Engineer: Which surface of the target does this 89-residue minibinder cover?

Analyst: It covers a hydrophobic helical face, the neighbouring strands and their charged rim on a polymerase nucleotidyl transferase domain-containing protein. All structures and outcomes here are model predictions, so experiments might show something different.

Engineer: The target sequence is MDKEGLRQFKGEVSKGHDISKLILFGSTARGRYNKESDVDLILVGNEFKDKSILKRPVDFYLEWNLDMPVDFICFTPEEFEEKSKHIGIVSEALKEGIEI

The starting binder is MSKRDELASELTGDEIVTSVLRFIRDLLHEVVRNIRHYTDKDMEDAIDRLEENKDKIIDYLDNNDDDDIGDIKDDVREIFDRIFELAKQ

The predicted pose of the binder on its target:
């Protein structure tokens, strides 16, 4: 159910934003939900090239419409590719996450 | 405290920016979580808290001598302006 809501969210934000990937990671990606769990999302898109790290997630927090807490981590495609080459949350998200 | 907080720190490399990111994230969580349950009084209280929190962040930044403080303050003001517009709809 949450995956369908995530697909709808991706579709809606993609209308006004240059987003190429939305990746669900963390415990929620492994299919373990409870009402206290944060939804951990990576957004990848070219629009972040012109935004400071502070401003990157703001619009997406404001457009968030699911009834769960959310955390966004936002990368340009270049940053995402570079981070994927090292052990860390991006490589773990590529390994265990679900691209929406 | 969370893995996500650690990653935010890795992205910025600046503890001032990381602290501001975390504060703004927590504030946006509160707004998003509560928007469906707002009464007129809850909205007024939320706007008052938003203004107070903006002032706290700006004061925090003013007490630091980082070279990029001006740009960071401008970003913070812009973020809060957007939040205020949504809260007043």
């Amino acid at each position: 159910m949450d995956k369908e809501g995530l697909r709808q969210f991706k579709g809606e934000v993609s209308k006004g934003h240059d987003i190429s990937k939305l990746i669900l990671f963390g415990s929620t990606a492994r299919g373990r939900y409870n009402k206290e769990s944060d939804v951990d999302l990576i957004l990848v898109g070219n629009e972040f090239k012109d935004k400071s790290i502070l401003k990157r997630p703001v619009d997406f927090y404001l457009e968030w419409n699911l009834d769960m807490p959310v955390d966004f981590i936002c990368f340009t495609p270049e940053e995402f590719e570079e981070k994927s080459k090292h052990i860390g949350i991006v490589s773990e998200a590529l390994k265990e996450g679900i691209e929406i | 405290m969370s893995k996500r907080d650690e990653l935010a720190s890795e992205l910025t490399g600046d503890e001032i920016v990381t602290s501001v990111l975390r504060f703004i994230r927590d504030l946006l969580h509160e707004v998003v979580r509560n928007i469906r349950h707002y009464t007129d009084k809850d909205m007024e209280d939320a706007i008052d808290r938003l203004e107070e929190n903006k002032d706290k962040i700006i004061d925090y930044l003013d007490n630091n001598d980082d070279d990029d403080i001006g740009d960071i303050k401008d970003d913070v003001r812009e973020i809060f302006d957007r939040i205020f517009e949504l809260a007043k709809q």

How do they meet?

Analyst: Binder helix 1 lies across target I73, F75 and I89. Helices 2 and 4 flank target L54, V58, Y61 and L62, with salt bridges at the edges. This design is our first baseline.

Engineer: Do the binder changes D42E and I58F favour or disfavour binding?

Analyst: They favour predicted binding and become the baseline. Both sit in helix 3, without steady target contact before or after. Binder I24 now packs against target L54, so the effect may be indirect, but the contacts don't establish a cause.

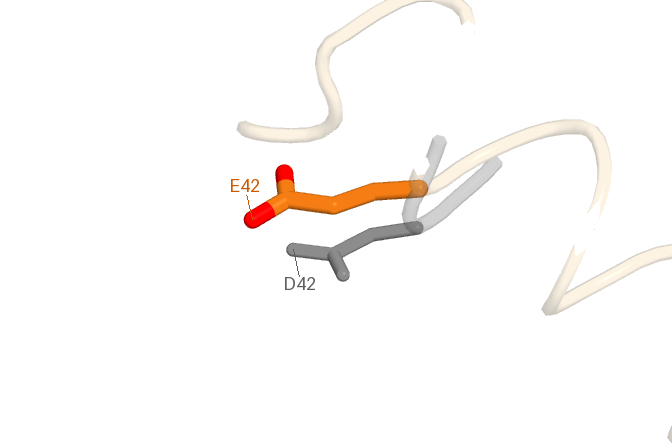
D42E, old side chain gray and new orange, with no target residue near enough to appear in blue. Here and below, any dashes link polar atoms that lie close in one sampled model; the description keeps to bonds found in a majority of the models.

Engineer: If I introduce L7A and E78R, does binding go down?

Analyst: Yes, it is predicted to drop sharply, leaving no reliable pose. In the baseline, binder L7 packs against target I89, and binder E78 pairs with target K55. Alanine probably gives up that packing, while arginine puts like charges together.

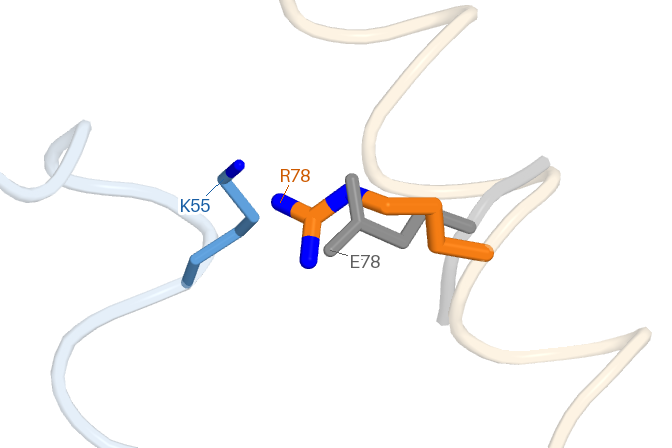
E78R laid onto the earlier design's pose, beside target K55.

Engineer: Do R33Y and I79F strengthen or weaken the complex?

Analyst: They weaken it greatly in the prediction, and the binder's placement becomes uncertain. Binder R33 has no steady contact to lose, but I79, in helix 4, nestles against target L54, K55 and V58. A bulky ring may not fit there.

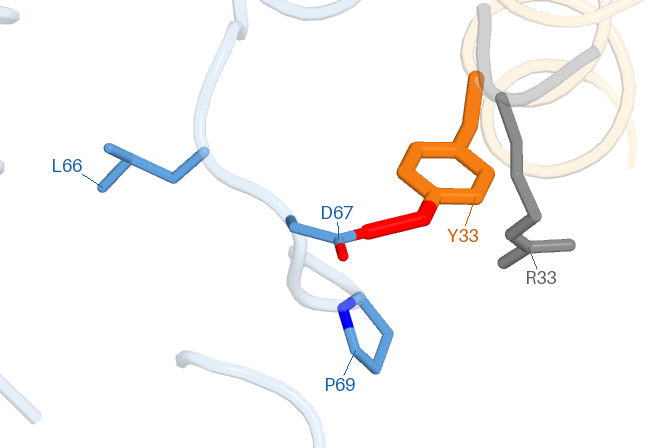
R33Y with target L66, D67 and P69.

Engineer: Is the interaction likely to be reinforced by L28Y and I79E?

Analyst: No, likely badly undermined, again without a dependable pose. Binder L28, in helix 2, normally rests on target V58, Y61 and L62. Tyrosine could crowd that patch, and glutamate at 79 would bury a charge. Either might be responsible.

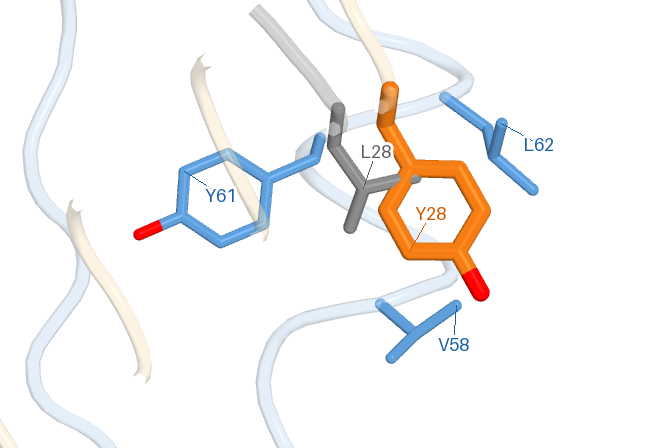
L28Y with target V58, Y61 and L62.

Engineer: Do R82K and L86V favour or disfavour binding?

Analyst: They are predicted to do neither, so the baseline stays. In helix 4, lysine keeps arginine's salt bridge to target D59 and its packing on L62, while the shorter valine only grazes L62. This edge seems to tolerate conservative changes.

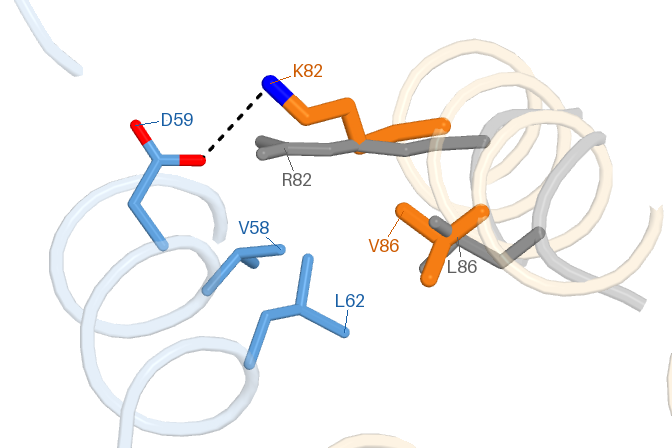
R82K and L86V with target V58, D59 and L62.

Engineer: Does binding drop with L21S and R25L?

Analyst: Yes, predicted binding falls a long way. Both are in helix 2. Small, polar serine loses most of leucine's contact with target I53 and L54. Leucine at 25 packs against target L54, P57 and Y61 but gives up the D71 salt bridge. That added packing apparently cannot cover the losses.

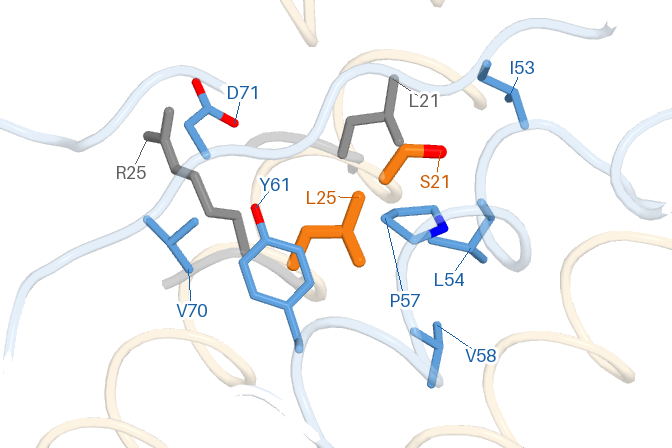
R25L and L21S with target I53, L54, P57, Y61 and D71.

Engineer: Do R4A and L7I strengthen or weaken the complex?

Analyst: They strengthen the modelled complex, making a new baseline. In helix 1, alanine surrenders arginine's salt bridges to target D38 and D71 and packs against D71 and I73. Position 7, previously on target I89, now also reaches F25, I73 and V90. I infer that close hydrophobic packing outweighs those exposed charge pairs.

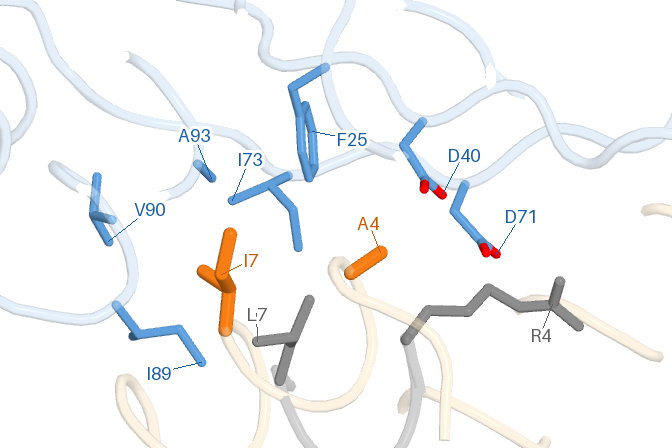
R4A and L7I with target F25, D71, I73, I89 and V90.

Engineer: Are V17A and V32S likely to reinforce the interaction?

Analyst: No, they likely undermine it. In helix 2, position 17 goes from brushing target I53 and L54 to brushing only L54. Position 32 leaves target L62 and just skims Y61 and W64. Lost hydrophobic surface is a plausible cause, though this pair cannot show where it matters.

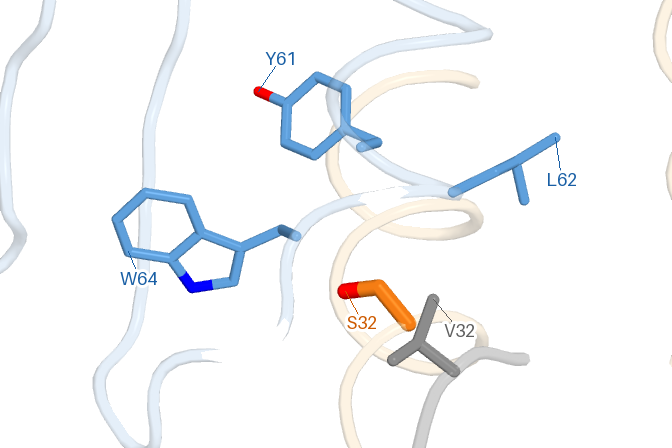
V32S with target Y61, L62 and W64.

Engineer: Do L21F, R25K and V32S favour or disfavour binding?

Analyst: They favour it in the model, and all carry forward into the baseline. Phenylalanine offers target I53 and L54 a broader hydrophobic face than leucine. Lysine lacks arginine's bridge to target D71, and serine trades L62 for Y61. Elsewhere, binder E10 gains a bridge to target K83. No single change earns the credit, but V32S is evidently tolerable in this company.

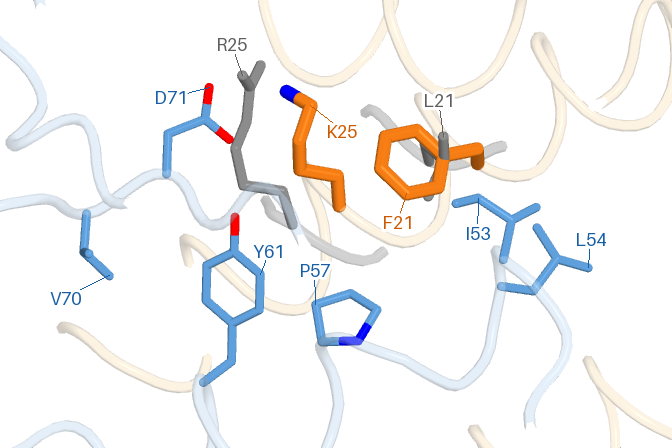
L21F and R25K with target I53, L54, Y61 and D71.

Engineer: If I introduce A4L, I7K and F21P, does binding go down?

Analyst: Yes, steeply, according to the prediction. Position 4 loses target I73, and position 7 loses I73, F75 and I89, a greasy patch ill suited to lysine. Proline keeps target L54 but loses I53, and may distort helix 2.

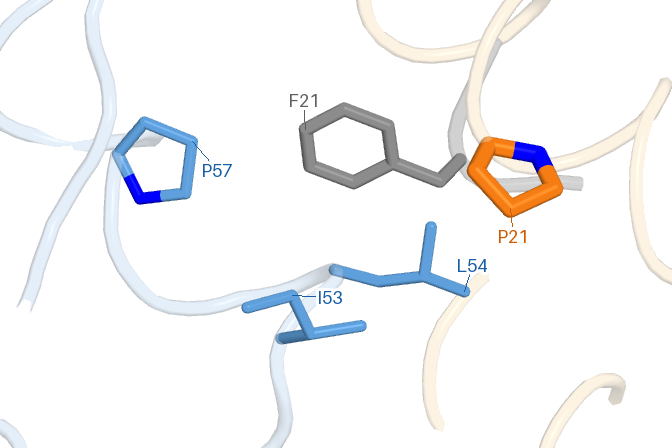
F21P with target I53, L54 and P57.

Engineer: Do V17A and I47T strengthen or weaken the complex?

Analyst: They are expected to weaken it. Binder V17 packs against target L54, which alanine scarcely reaches. Position 47, in helix 3, has no steady target contact either way, though threonine could affect the binder's fold.

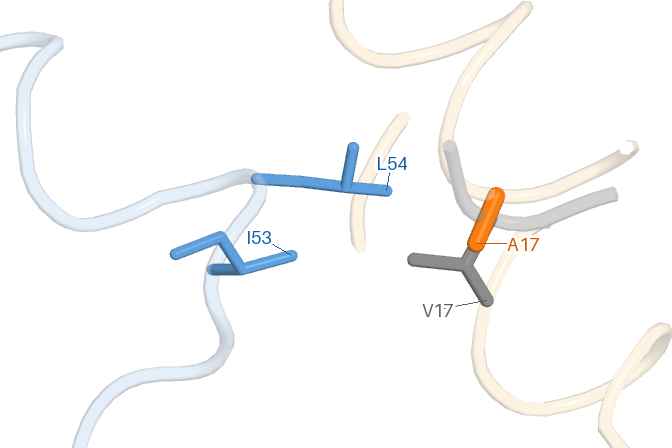
V17A with target I53 and L54.

Engineer: Is the interaction likely to be reinforced by K3L and I47T?

Analyst: No, likely undermined. In helix 1, lysine lays its carbon chain against target F25 and I89 while its charged tip pairs with D40. Leucine keeps only the packing. That lost bridge may matter, although I47T, still away from the target, clouds the comparison.

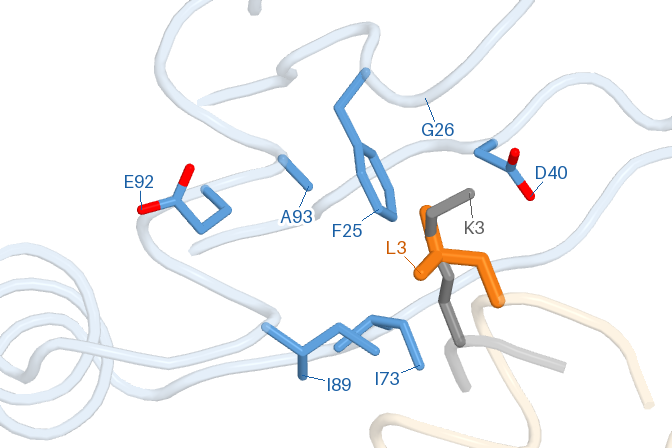
K3L with target F25, D40 and I89.

Engineer: Do S2N, S9L and E51K favour or disfavour binding?

Analyst: Neither, as computed, and we keep the baseline. Near the binder's N-terminus, asparagine turns a glancing contact with target D71 into a hydrogen bond, perhaps too exposed to add much. Positions 9 and 51 make no lasting target contact before or after.

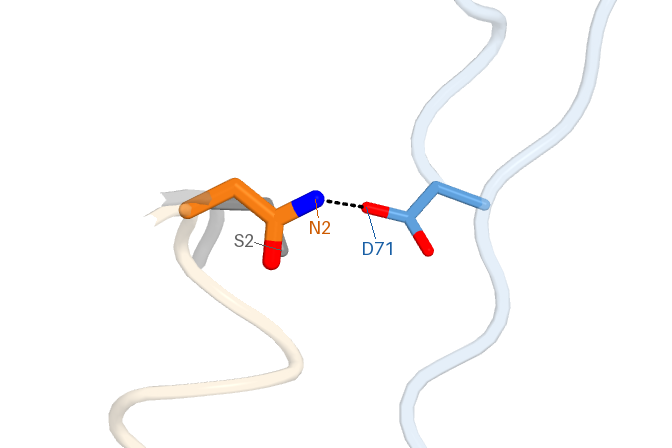
S2N with target D71.

Engineer: With V17A and I24Q, does binding go down?

Analyst: Yes, the predicted drop is large. Alanine again loosens the hold on target L54. Binder I24, also in helix 2, has no steady contact in this baseline, and glutamine only grazes L54. A polar group may be unwelcome there, or may disturb the binder's own packing.

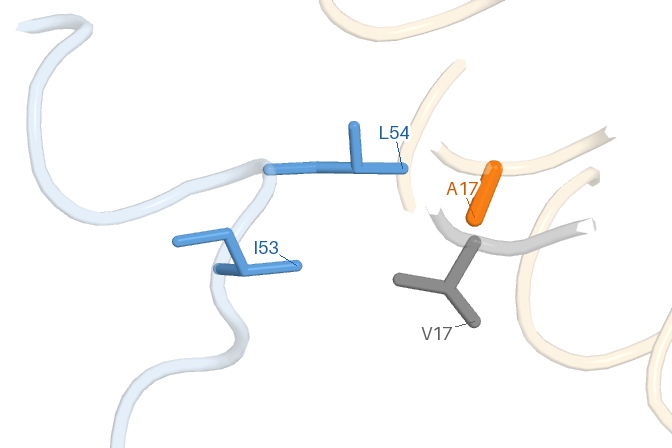
V17A with target I53 and L54.

Engineer: Do D75N and R82P strengthen or weaken the complex?

Analyst: They weaken it severely in the model, which finds no trustworthy arrangement. Binder D75 ordinarily hydrogen-bonds to target S52 and pairs with K55, while binder R82 pairs with target D59. Both charges disappear, and proline probably disrupts helix 4 as well.

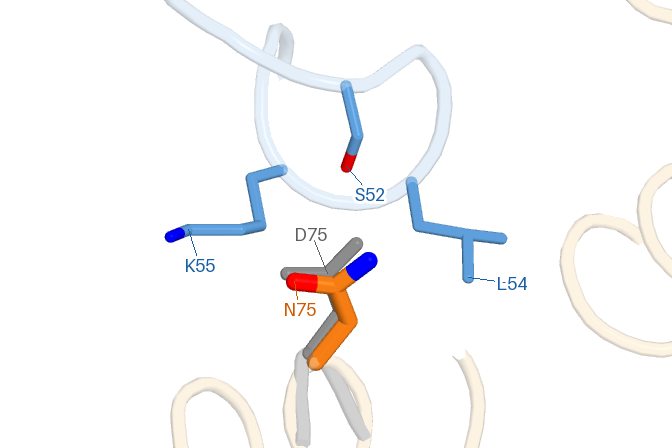
D75N with target S52, L54 and K55.

Engineer: Are L28K and R33Y likely to reinforce the interaction?

Analyst: No, they likely do great harm, and the pose is unresolved. Lysine would bring a charge to where binder L28 meets target V58 and Y61. Binder R33 has no steady contact, but R33Y appears in another design that loses its pose, so it remains a suspect too.

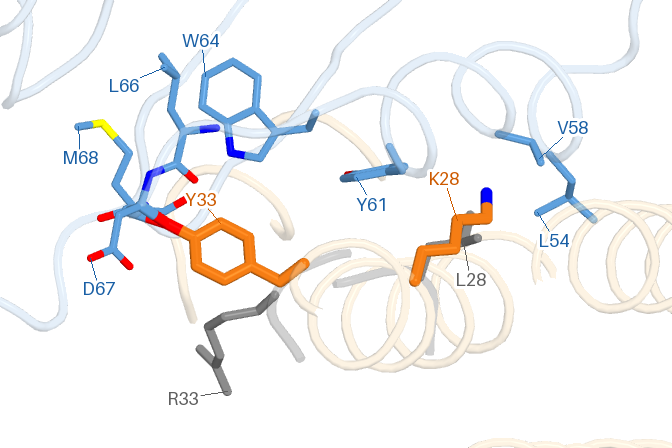
L28K and R33Y with target V58, Y61, W64, L66 and D67.

Engineer: Do L11R, I72W and L86M favour or disfavour binding?

Analyst: They strongly disfavour predicted binding. In helix 1, leucine lies against target F75 and E79. Arginine keeps F75 and bridges to E79 but approaches target R56, which may repel it. In helix 4, tryptophan packs against target I53 and L54, where isoleucine only skims L54, and methionine retains L62. Meanwhile binder V17 loses target L54, possibly through crowding.

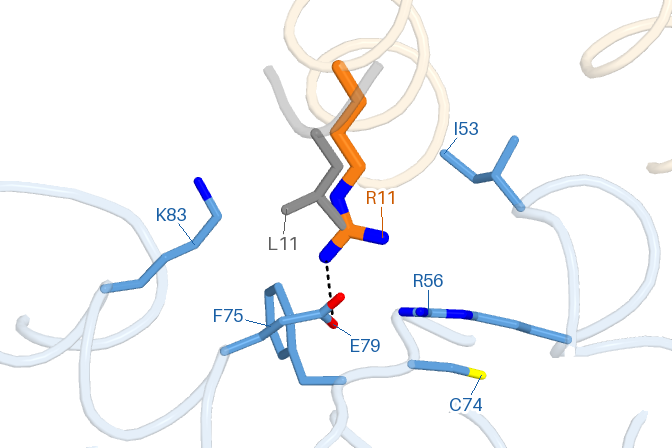
L11R with target I53, R56, F75 and E79.

Engineer: If I introduce K3V, L11A and E78D, does binding go down?

Analyst: Yes, it is expected to fall. Valine keeps target F25 and I89 and adds I73, but cannot pair with D40. Alanine lets go of target F75 and E79. Aspartate preserves the bridge to target K55, so the first two changes look the likelier causes.

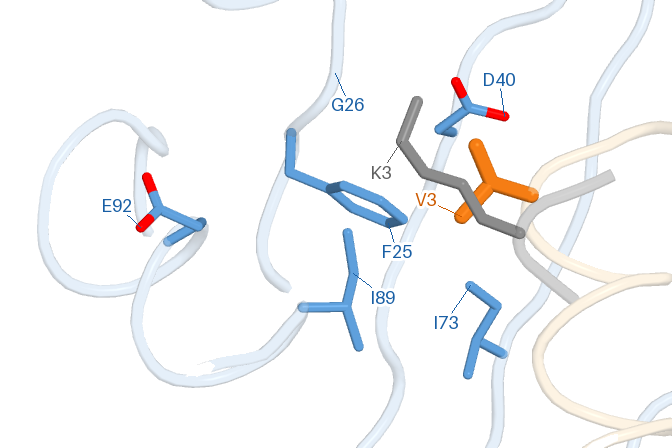
K3V with target F25, D40, I73 and I89.

Engineer: Do K3V and D75E strengthen or weaken the complex?

Analyst: They weaken it, by prediction. Valine again keeps the packing without the bridge to target D40. The longer glutamate still hydrogen-bonds to target S52, but loses the L54 contact and the K55 salt bridge, suggesting that reach matters as well as charge.

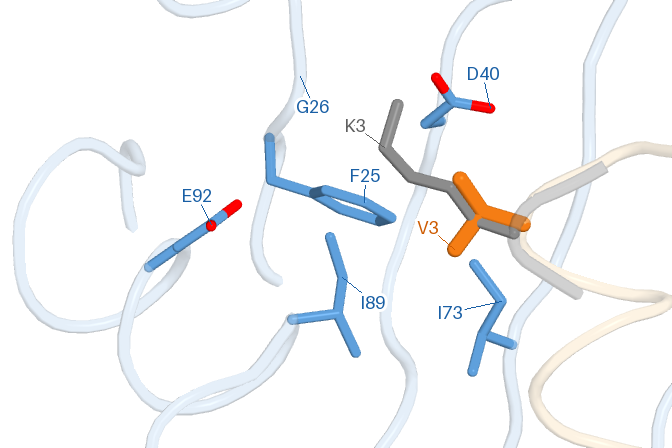
K3V with target F25, D40 and I89.

Engineer: Which design comes out best overall?

Analyst: The one carrying R4A, L7I, L21F, R25K, V32S, D42E and I58F. Its predicted binding is far better than the start's, with a confidently modelled interface.

Its sequence is MSKADEIASELTGDEIVTSVFRFIKDLLHEVSRNIRHYTDKEMEDAIDRLEENKDKIFDYLDNNDDDDIGDIKDDVREIFDRIFELAKQ

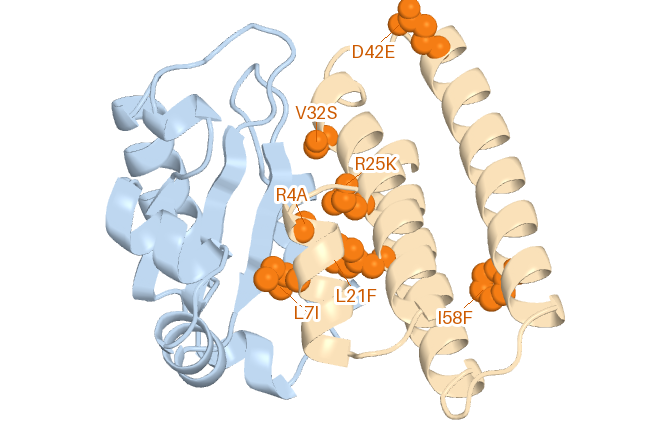
The final complex, target pale blue and binder pale orange, with side chains that differ from the start as orange spheres.

Engineer: So what does this target want from a binder?

Analyst: The predictions favour a hydrophobic centre, though changes come in groups, so individual roles are inferred. On helix 1, that means small A4 beside I7 and L11, covering target I73, F75 and I89. On helix 2, V17 and F21 cover target L54, with F21 also reaching I53. Binder L28 and I79 supply medium-sized aliphatic side chains around target V58.

At the rim, they favour complementary charges: binder K3 for target D40, binder D75 and E78 for target K55, and a positive residue at 82 for target D59. The starting salt bridges from positions 4 and 25 appear dispensable.

They argue against shrinking the side chains at 7, 11, 17 or 21, putting charges at 7, 11, 28 or 79, fitting rings at 28 or 79, reversing the charge at 78, and placing proline in the contacting helices.